# Shaping a nanobody against a DUF6950 family protein

The target is a DUF6950 family protein from the Rhizobium/Agrobacterium group.

Target sequence: MTGSLEDALRAHIEATGTTPCEWGKSDCTSFAAAWIETVHGRPVKRPRWKSKERAMALIKKRGSLLDLWSDVLGDFGLLRGMDGMVPEPGDVGLINTHLAGVVGGIFVKPHLFAWRGEPFGTRLMHIRSFEAFWSIR

Starting nanobody, numbered sequentially along its chain: EVQLQASGGGLVQPGGSLRLSCAASGITSSKFLLSWYRQAPGKQREVVATINNLGDTDYQDSVEGRFTISRDMAKNTVYLQMNSLKPEDTAVYFCNAFLLEELRTDYWGQGTQVTVSS

A model of the two together, with the target as the first chain:
């Protein structure tokens, strides 16, 4: 069970690792949504966009990326992590980066985050904190 | 098998510099994170600097601007250039490798002592 989830997570990250970040297709939100769909076998109903500018406008209209993800993932039925809890491998969430602001991705470990951002690829990054996470289970 | 050998520690005066090296062999993964950690006496081991397979780097706030992590792909070696050293940088420094295909296992090198003292 846990090993099967870990195998699926590795495969998901490897499958996306060399492709350019394309807004609307392989951006950070699409990366996390595809992972959720892989684990649960059903679509994530969410807003779509075709450019960075339109994505940012939609996020601003919703308030924030956190507001957008809270609505979408809450409607999907994922439980949000409580204060003091740590994410588990496969959980999805949001981190704040000094280079790109708030970004979405997948936790590989509590302090290791996989995300897609410009200009390329899926990157593994050490993190010290997160804005929010949702249980993939 | 991944093997890590760290070196380059020593005794230096405040304001001085050291360069740590970690020879890493057996890394065949296309996705990895290489890191320097440090542990001062009585404290928990903490991450100092990281570099991934794409060359992205990250630094602990207390060392940013003073320390630089880099790697030489031809030599499979990761470096930590430490400038403007302070007494609070005194610690045992360890290198670490995380490989995507081994989600549950980190690889650790032996530590090297860095002492910053008058």
């Amino acid at each position: 069970m846990t090993g099967s989830l870990e195998d699926a997570l590795r495969a998901h990250i490897e499958a996306t690792g060399t492709t350019p970040c394309e807004w609307g297709k392989s951006d950070c939100t699409s990366f996390a949504a595809a992972w959720i769909e892989t684990v649960h076998g059903r679509p994530v109903k969410r807003p779509r966009w075709k450019s960075k500018e339109r994505a940012m406008a939609l996020i601003k209209k919703r308030g924030s990326l956190l507001d957008l993800w809270s609505d979408v993932l809450g409607d999907f039925g994922l439980l949000r992590g409580m204060d003091g809890m740590v994410p588990e491998p496969g959980d999805v969430g949001l981190i704040n980066t000094h280079l790109a602001g708030v970004v979405g991705g997948i936790f590989v470990k509590p302090h290791l985050f996989a995300w897609r951002g410009e200009p390329f690829g899926t990157r593994l990054m050490h993190i010290r904190s997160f804005e929010a996470f949702w249980s993939i289970r | 098998e991944v093997q890590l050998q760290a070196s380059g520690g020593g005794l230096v005066q405040p304001g001085g510099s050291l360069r740590l090296s970690c020879a890493a062999s057996g890394i065949t993964s296309s996705k990895f994170l290489l890191s320097w950690y440090r542990q001062a006496p009585g404290k928990q081991r903490e991450v100092v600097a990281t570099i991934n397979n794409l060359g992205d780097t990250d630094y602990q706030d207390s060392v940013e601007g003073r320390f630089t992590i880099s790697r030489d792909m031809a030599k499979n070696t990761v470096y930590l250039q430490m400038n403007s050293l302070k007494p609070e940088d005194t610690a045992v420094y360890f290198c670490n490798a995380f490989l995507l295909e081994e989600l549950r296992t980190d690889y650790w090198g032996q530590g090297t002592q860095v002492t910053v003292s008058s």

Every structure and outcome here comes from computational prediction of the interface, not from measurement.

## The binder's loops along the target's helix and strands

After F32L/L103E, does the binder hold the target more or less avidly? Far less, the prediction says. Binder F32 only grazes target L124, while L103 rests against target E6. A glutamate could repel E6, but the variant has no reliable pose to confirm this. The starting sequence remains the reference, the best design so far.

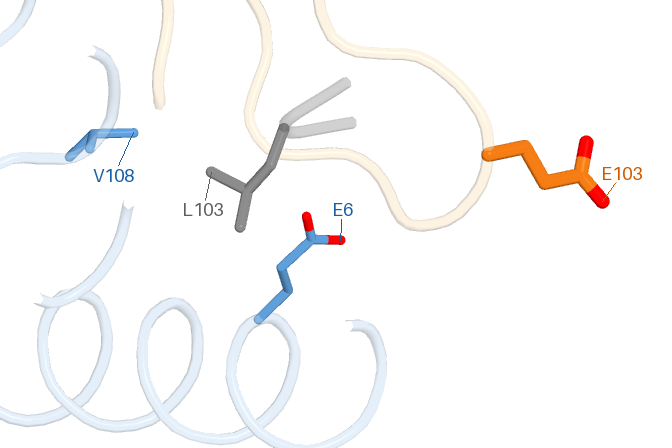
L103E is overlaid on the earlier pose, with the old side chain gray, the new one orange, and target E6 and V108 blue. The close-ups each come from a single predicted structure, whose polar contacts are dashed; the discussion ignores those that don't recur across predictions.

Is there any binding benefit from L54K/L100W? None: the pair is a large predicted liability. In the reference, L54 lies against target R123, and L100 against the target's helix at R10, I13 and E14. Lysine may repel the arginine and tryptophan may be too bulky, though no dependable pose emerges to test either idea.

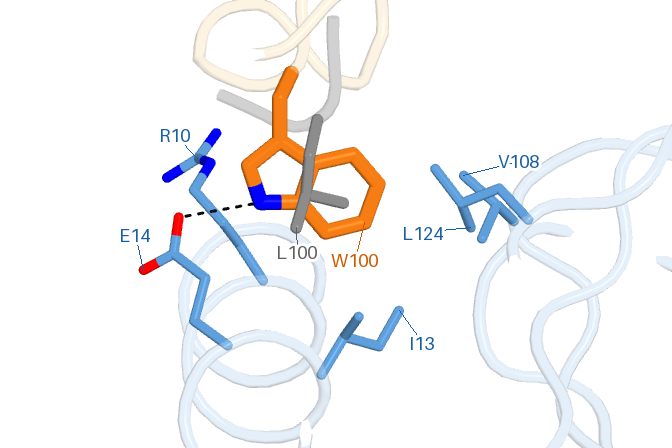
L100W is shown with target R10, I13, E14, V108 and L124.

Can K31F/L103M be regarded as beneficial for engaging the target? Yes, it is predicted to help. Binder F31 gives up lysine's hydrogen bond to the backbone of target G17 but packs across I13, E14 and G17. Binder M103 reaches beyond target E6 to L9 and R10. Broader packing on the helix plausibly explains the gain, and both substitutions enter the reference.

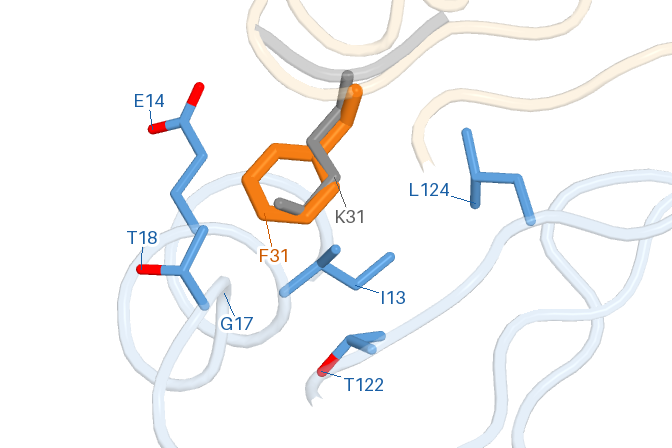
K31F is shown beside target I13, E14 and G17.

Does D56N/D58T make binding tighter or looser? Looser, as modelled. The binder's aspartates form salt bridges, D56 with target R123 and D58 with target R128, whereas their neutral replacements hardly reach the surface. Binder D61 picks up a bridge to R128, apparently without making up the loss.

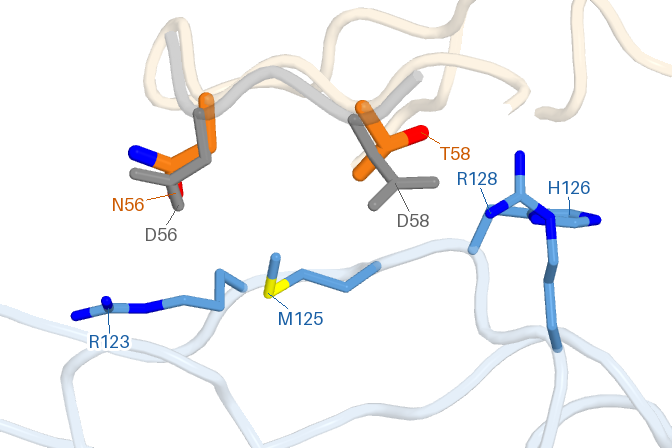
D56N and D58T appear with target R123, M125, H126 and R128.

Does F32Y/R104S bring any benefit? No benefit and no harm are predicted. Binder Y32 brushes target L124 just as phenylalanine does, while S104 loses arginine's packing and salt bridge with target E6. That bridge seems dispensable here, as exposed charge pairs often are.

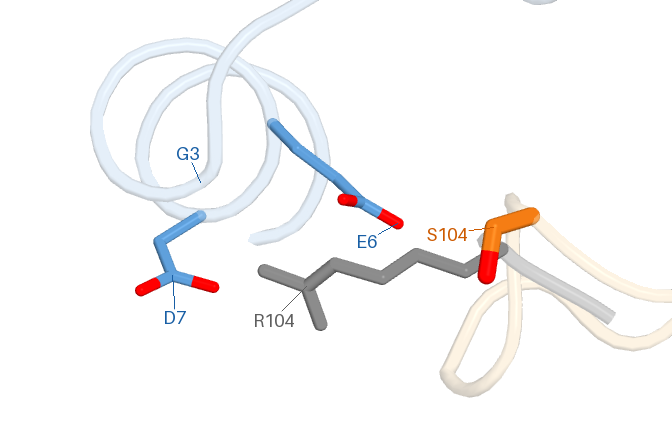
R104S is shown near target G3, E6 and D7.

Can F31T/L33Y be counted as helpful? No, it is computed to be strongly detrimental, with no trustworthy pose. Threonine removes the binder ring that covers target I13, E14 and G17, and tyrosine may crowd the spot where binder L33 meets target H126. Either could be responsible.

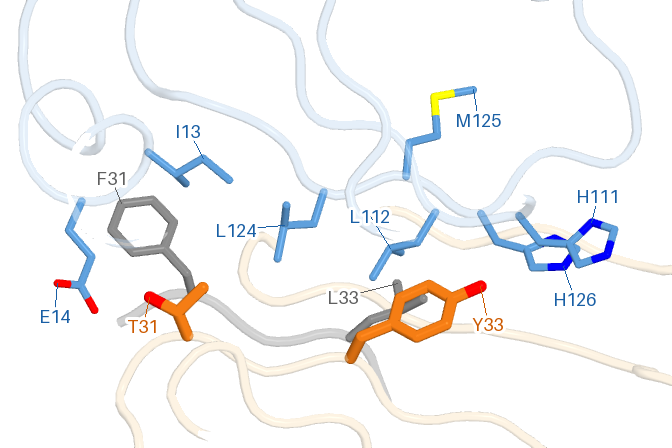
F31T and L33Y appear with target I13, E14, L112 and H126.

## CDR3 against target K109 and E6

After F98Y/D106E, is the target bound more or less avidly? Less avidly, by prediction. Binder Y98 keeps phenylalanine's contacts with target V108, K109 and L112 but loses L124, and binder E106 fails to keep the salt bridge to target K109. A hydroxyl may suit this largely nonpolar patch poorly, and a longer acid may misplace its charge.

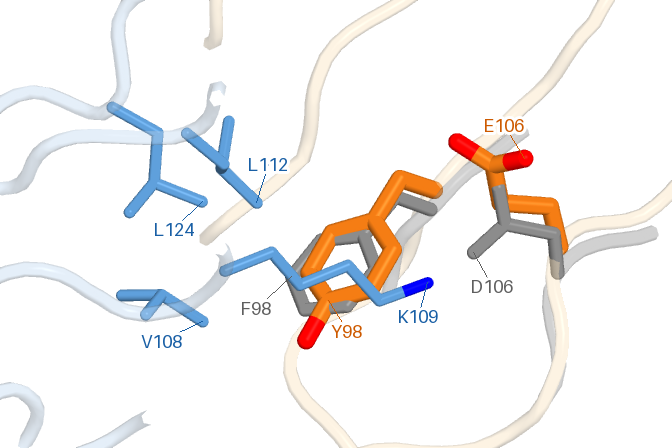
F98Y and D106E are shown with target V108, K109, L112 and L124.

Is anything gained from M103L/R104D? No, it is a predicted liability. Back at leucine, binder position 103 touches target E6 but no longer L9 or R10. Binder D104 makes no lasting contact, and binder E101 now sits near the like charge of target E14. Since the design with serine at 104 holds level, lost packing or added negative charge seems a likelier cause than the missing bridge.

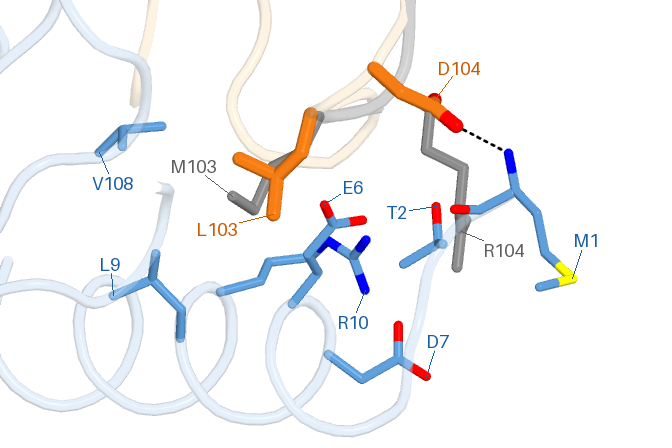
M103L and R104D appear with target E6, D7, L9 and R10.

## CDR1 and CDR2 around the target's F120 loop

Can N53Y/D56Y be considered beneficial? No, it is inconsequential for predicted binding, although the contacts change considerably. Where binder N53 scarcely touches, Y53 packs against target G17 and L124 and hydrogen-bonds to the backbones of G17 and T122. Binder Y56 lies on target P119 and R123 and bonds to the F120 backbone, while binder S35 and Y37 gain hydrogen bonds to target H126.

However, the salt bridges to target R123 and R128 disappear, along with binder L54's packing and binder N52's bond to the target L124 backbone. Gains and losses appear to cancel, and the reference stands.

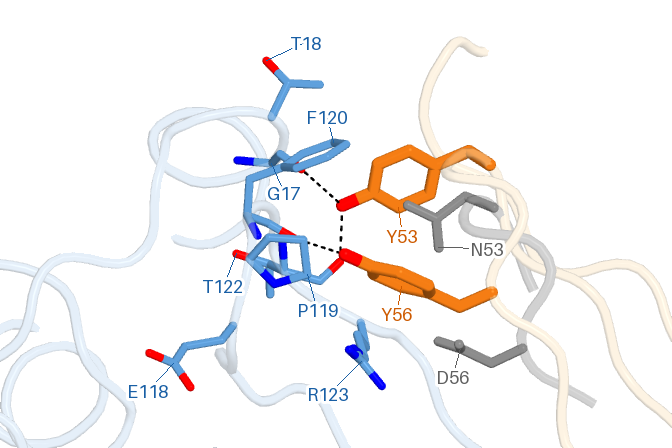
N53Y and D56Y are shown with target G17, P119, F120, T122 and R123.

With L33F/N53F, is binding stronger or weaker? Much weaker, the prediction suggests, and the binder cannot be placed with confidence. In the reference, L33 packs against target H126, while N53 skims target T122 and L124. The previous design tolerates a ring at 53, and both designs with a ring at 33 fare badly, so crowding at 33 is the likelier explanation.

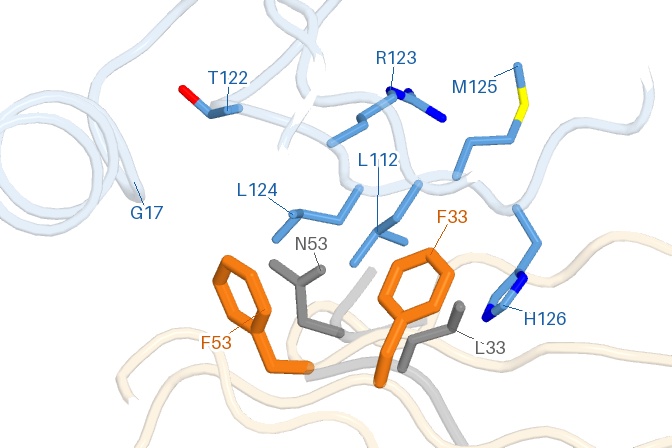
L33F and N53F appear with target G17, L112, T122, L124 and H126.

Does binding benefit from S30P/L54Y? Yes, there is a predicted benefit. Binder P30 meets target T18, where serine has no steady partner. Binder Y54 keeps leucine's contact with target R123, spreads onto F120 and G121, and hydrogen-bonds to the G121 backbone. Binder D56 also gains target M125 and binder D58 bonds to target H126, though M103 slips off target L9. Fuller coverage of the target's loops probably helps, and both substitutions join the reference.

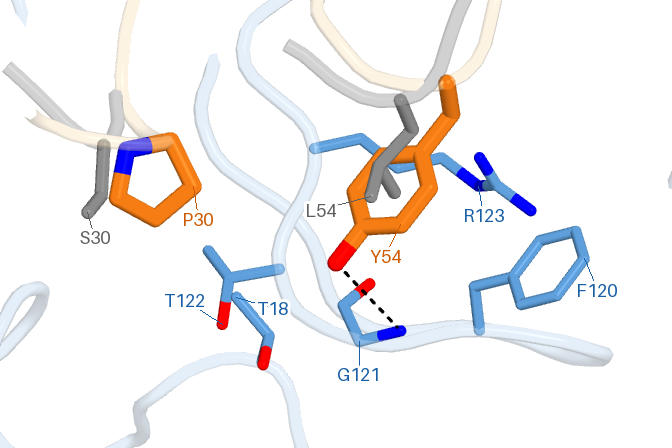
S30P and L54Y are shown with target T18, F120, G121 and R123.

Is Y54E/D58H favorable for engagement? No, it is predicted to be highly detrimental. Binder E54 loses tyrosine's packing and backbone bond, and forms no salt bridge with nearby target R123. Binder H58 touches target M125 but gives up the bonds to H126 and R128, and binder P30 leaves target T18. An opposite charge nearby seems a poor substitute for a close fit.

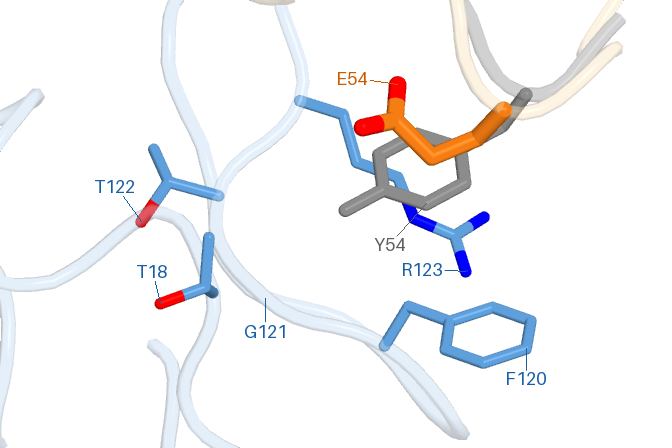
Y54E is shown beside target F120, G121, T122 and R123.

## CDR2 and CDR3 across the strand and helix

After T50L/L100M, does the binder attach more or less avidly? Far less avidly, as computed. In the reference, T50 sits against target H126, and L100 against target R10 and I13. A larger residue at 50 might crowd the histidine, but without a credible pose the contacts cannot settle the cause.

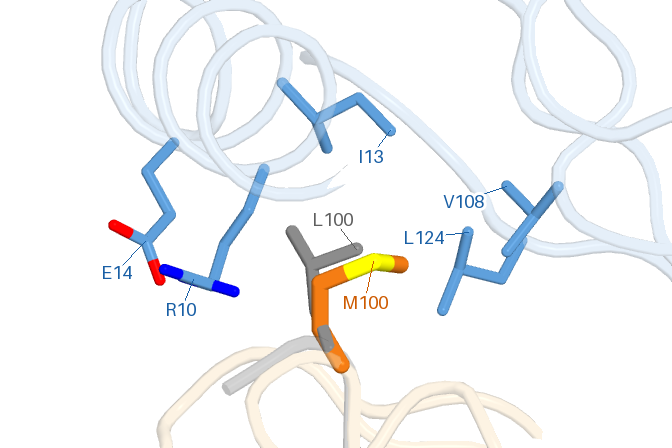
L100M appears with target R10, I13 and E14.

Is there any advantage in D56E/L100I? Yes, predicted binding improves. Binder E56 keeps the salt bridge to target R123 and trades contact with M125 for F120. Binder I100 adds target E14 to R10 and I13, and binder M103 regains target L9. Similar chemistry in a different shape seems to fit better, even with binder E101 close to the like charge of target E14. This design becomes the reference.

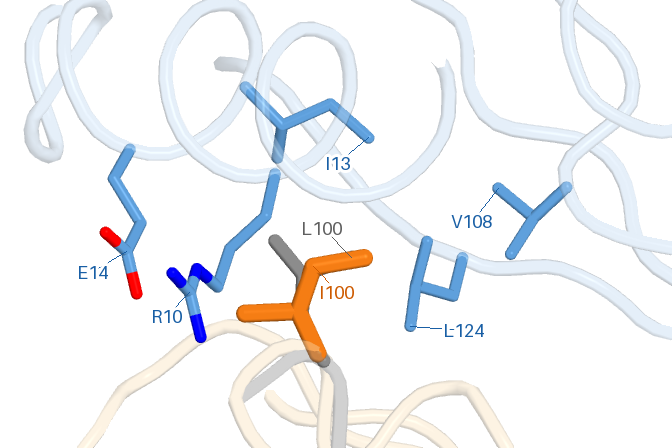
L100I is shown with target R10, I13 and E14.

Can Y59W/R104N be regarded as beneficial? No, it is modelled as detrimental. Binder position 59 bonds to target R128 through its own backbone, with either ring. Binder N104 replaces the salt bridge to target E6 with a hydrogen bond, and binder D58 loses its bond to target H126. Given the earlier tolerance of serine at 104, the disturbance around D58 may matter more.

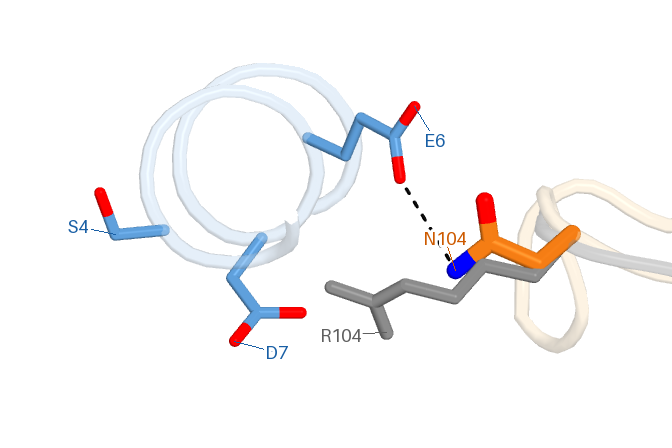
R104N appears near target S4, E6 and D7.

Does F32L/Y54G tighten or loosen the binder's hold? It is predicted to loosen it greatly. Binder position 32 only skims target L124 with either residue, whereas G54 loses tyrosine's grip on target F120, G121 and R123. Binder V47 also parts from target H126, although E56 gains packing against target R123. The missing tyrosine is the likeliest cause.

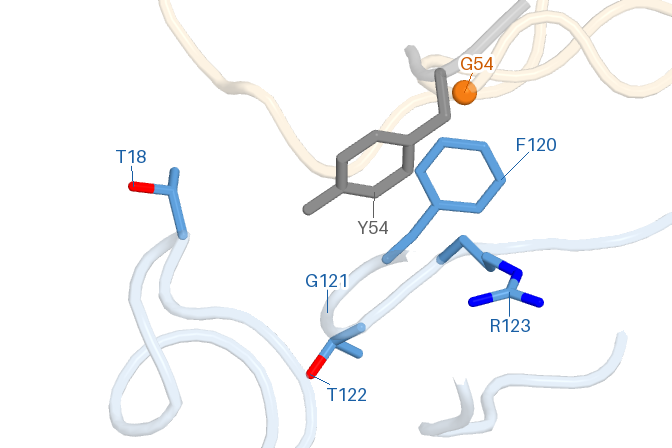
Y54G is shown with target F120, G121, T122 and R123.

## The interface as a whole

The best design carries S30P/K31F/L54Y/D56E/L100I/L103M. It is predicted to bind far better than the start, with a confidently modelled interface.

Its sequence: EVQLQASGGGLVQPGGSLRLSCAASGITSPFFLLSWYRQAPGKQREVVATINNYGETDYQDSVEGRFTISRDMAKNTVYLQMNSLKPEDTAVYFCNAFLIEEMRTDYWGQGTQVTVSS

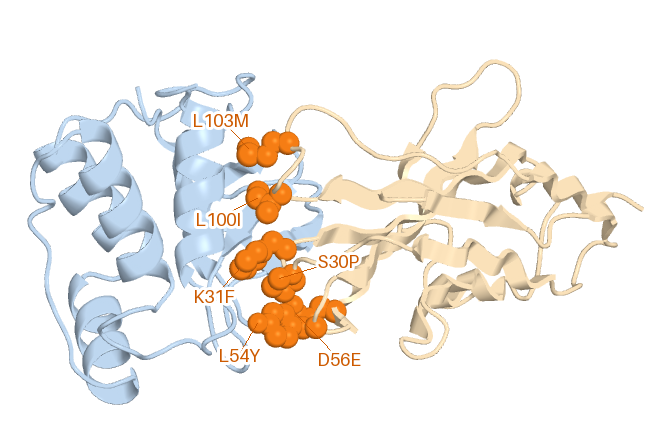
The final complex is shown with the target pale blue, the binder pale orange, and side chains that differ from the start as orange spheres.

What does this target want from a binder? Since the substitutions come in pairs, preferences at single positions are inferences. Along the target's helix, the predictions favor nonpolar packing from binder F31, I100 and M103, with P30 against neighboring target T18. Around target K109, they favor phenylalanine at binder position 98 and the short acid D106. At the target's F120 loop, they favor binder Y54, which both packs and hydrogen-bonds. Beside it, acids at binder positions 56 and 58 pair with target R123 and R128.

The predictions disfavor designs with an aromatic ring at binder position 33, a charged residue or glycine at 54, tryptophan or methionine at 100, or an acid at 103 or 104. They also discourage giving up the CDR2 salt bridges without new contacts to replace them.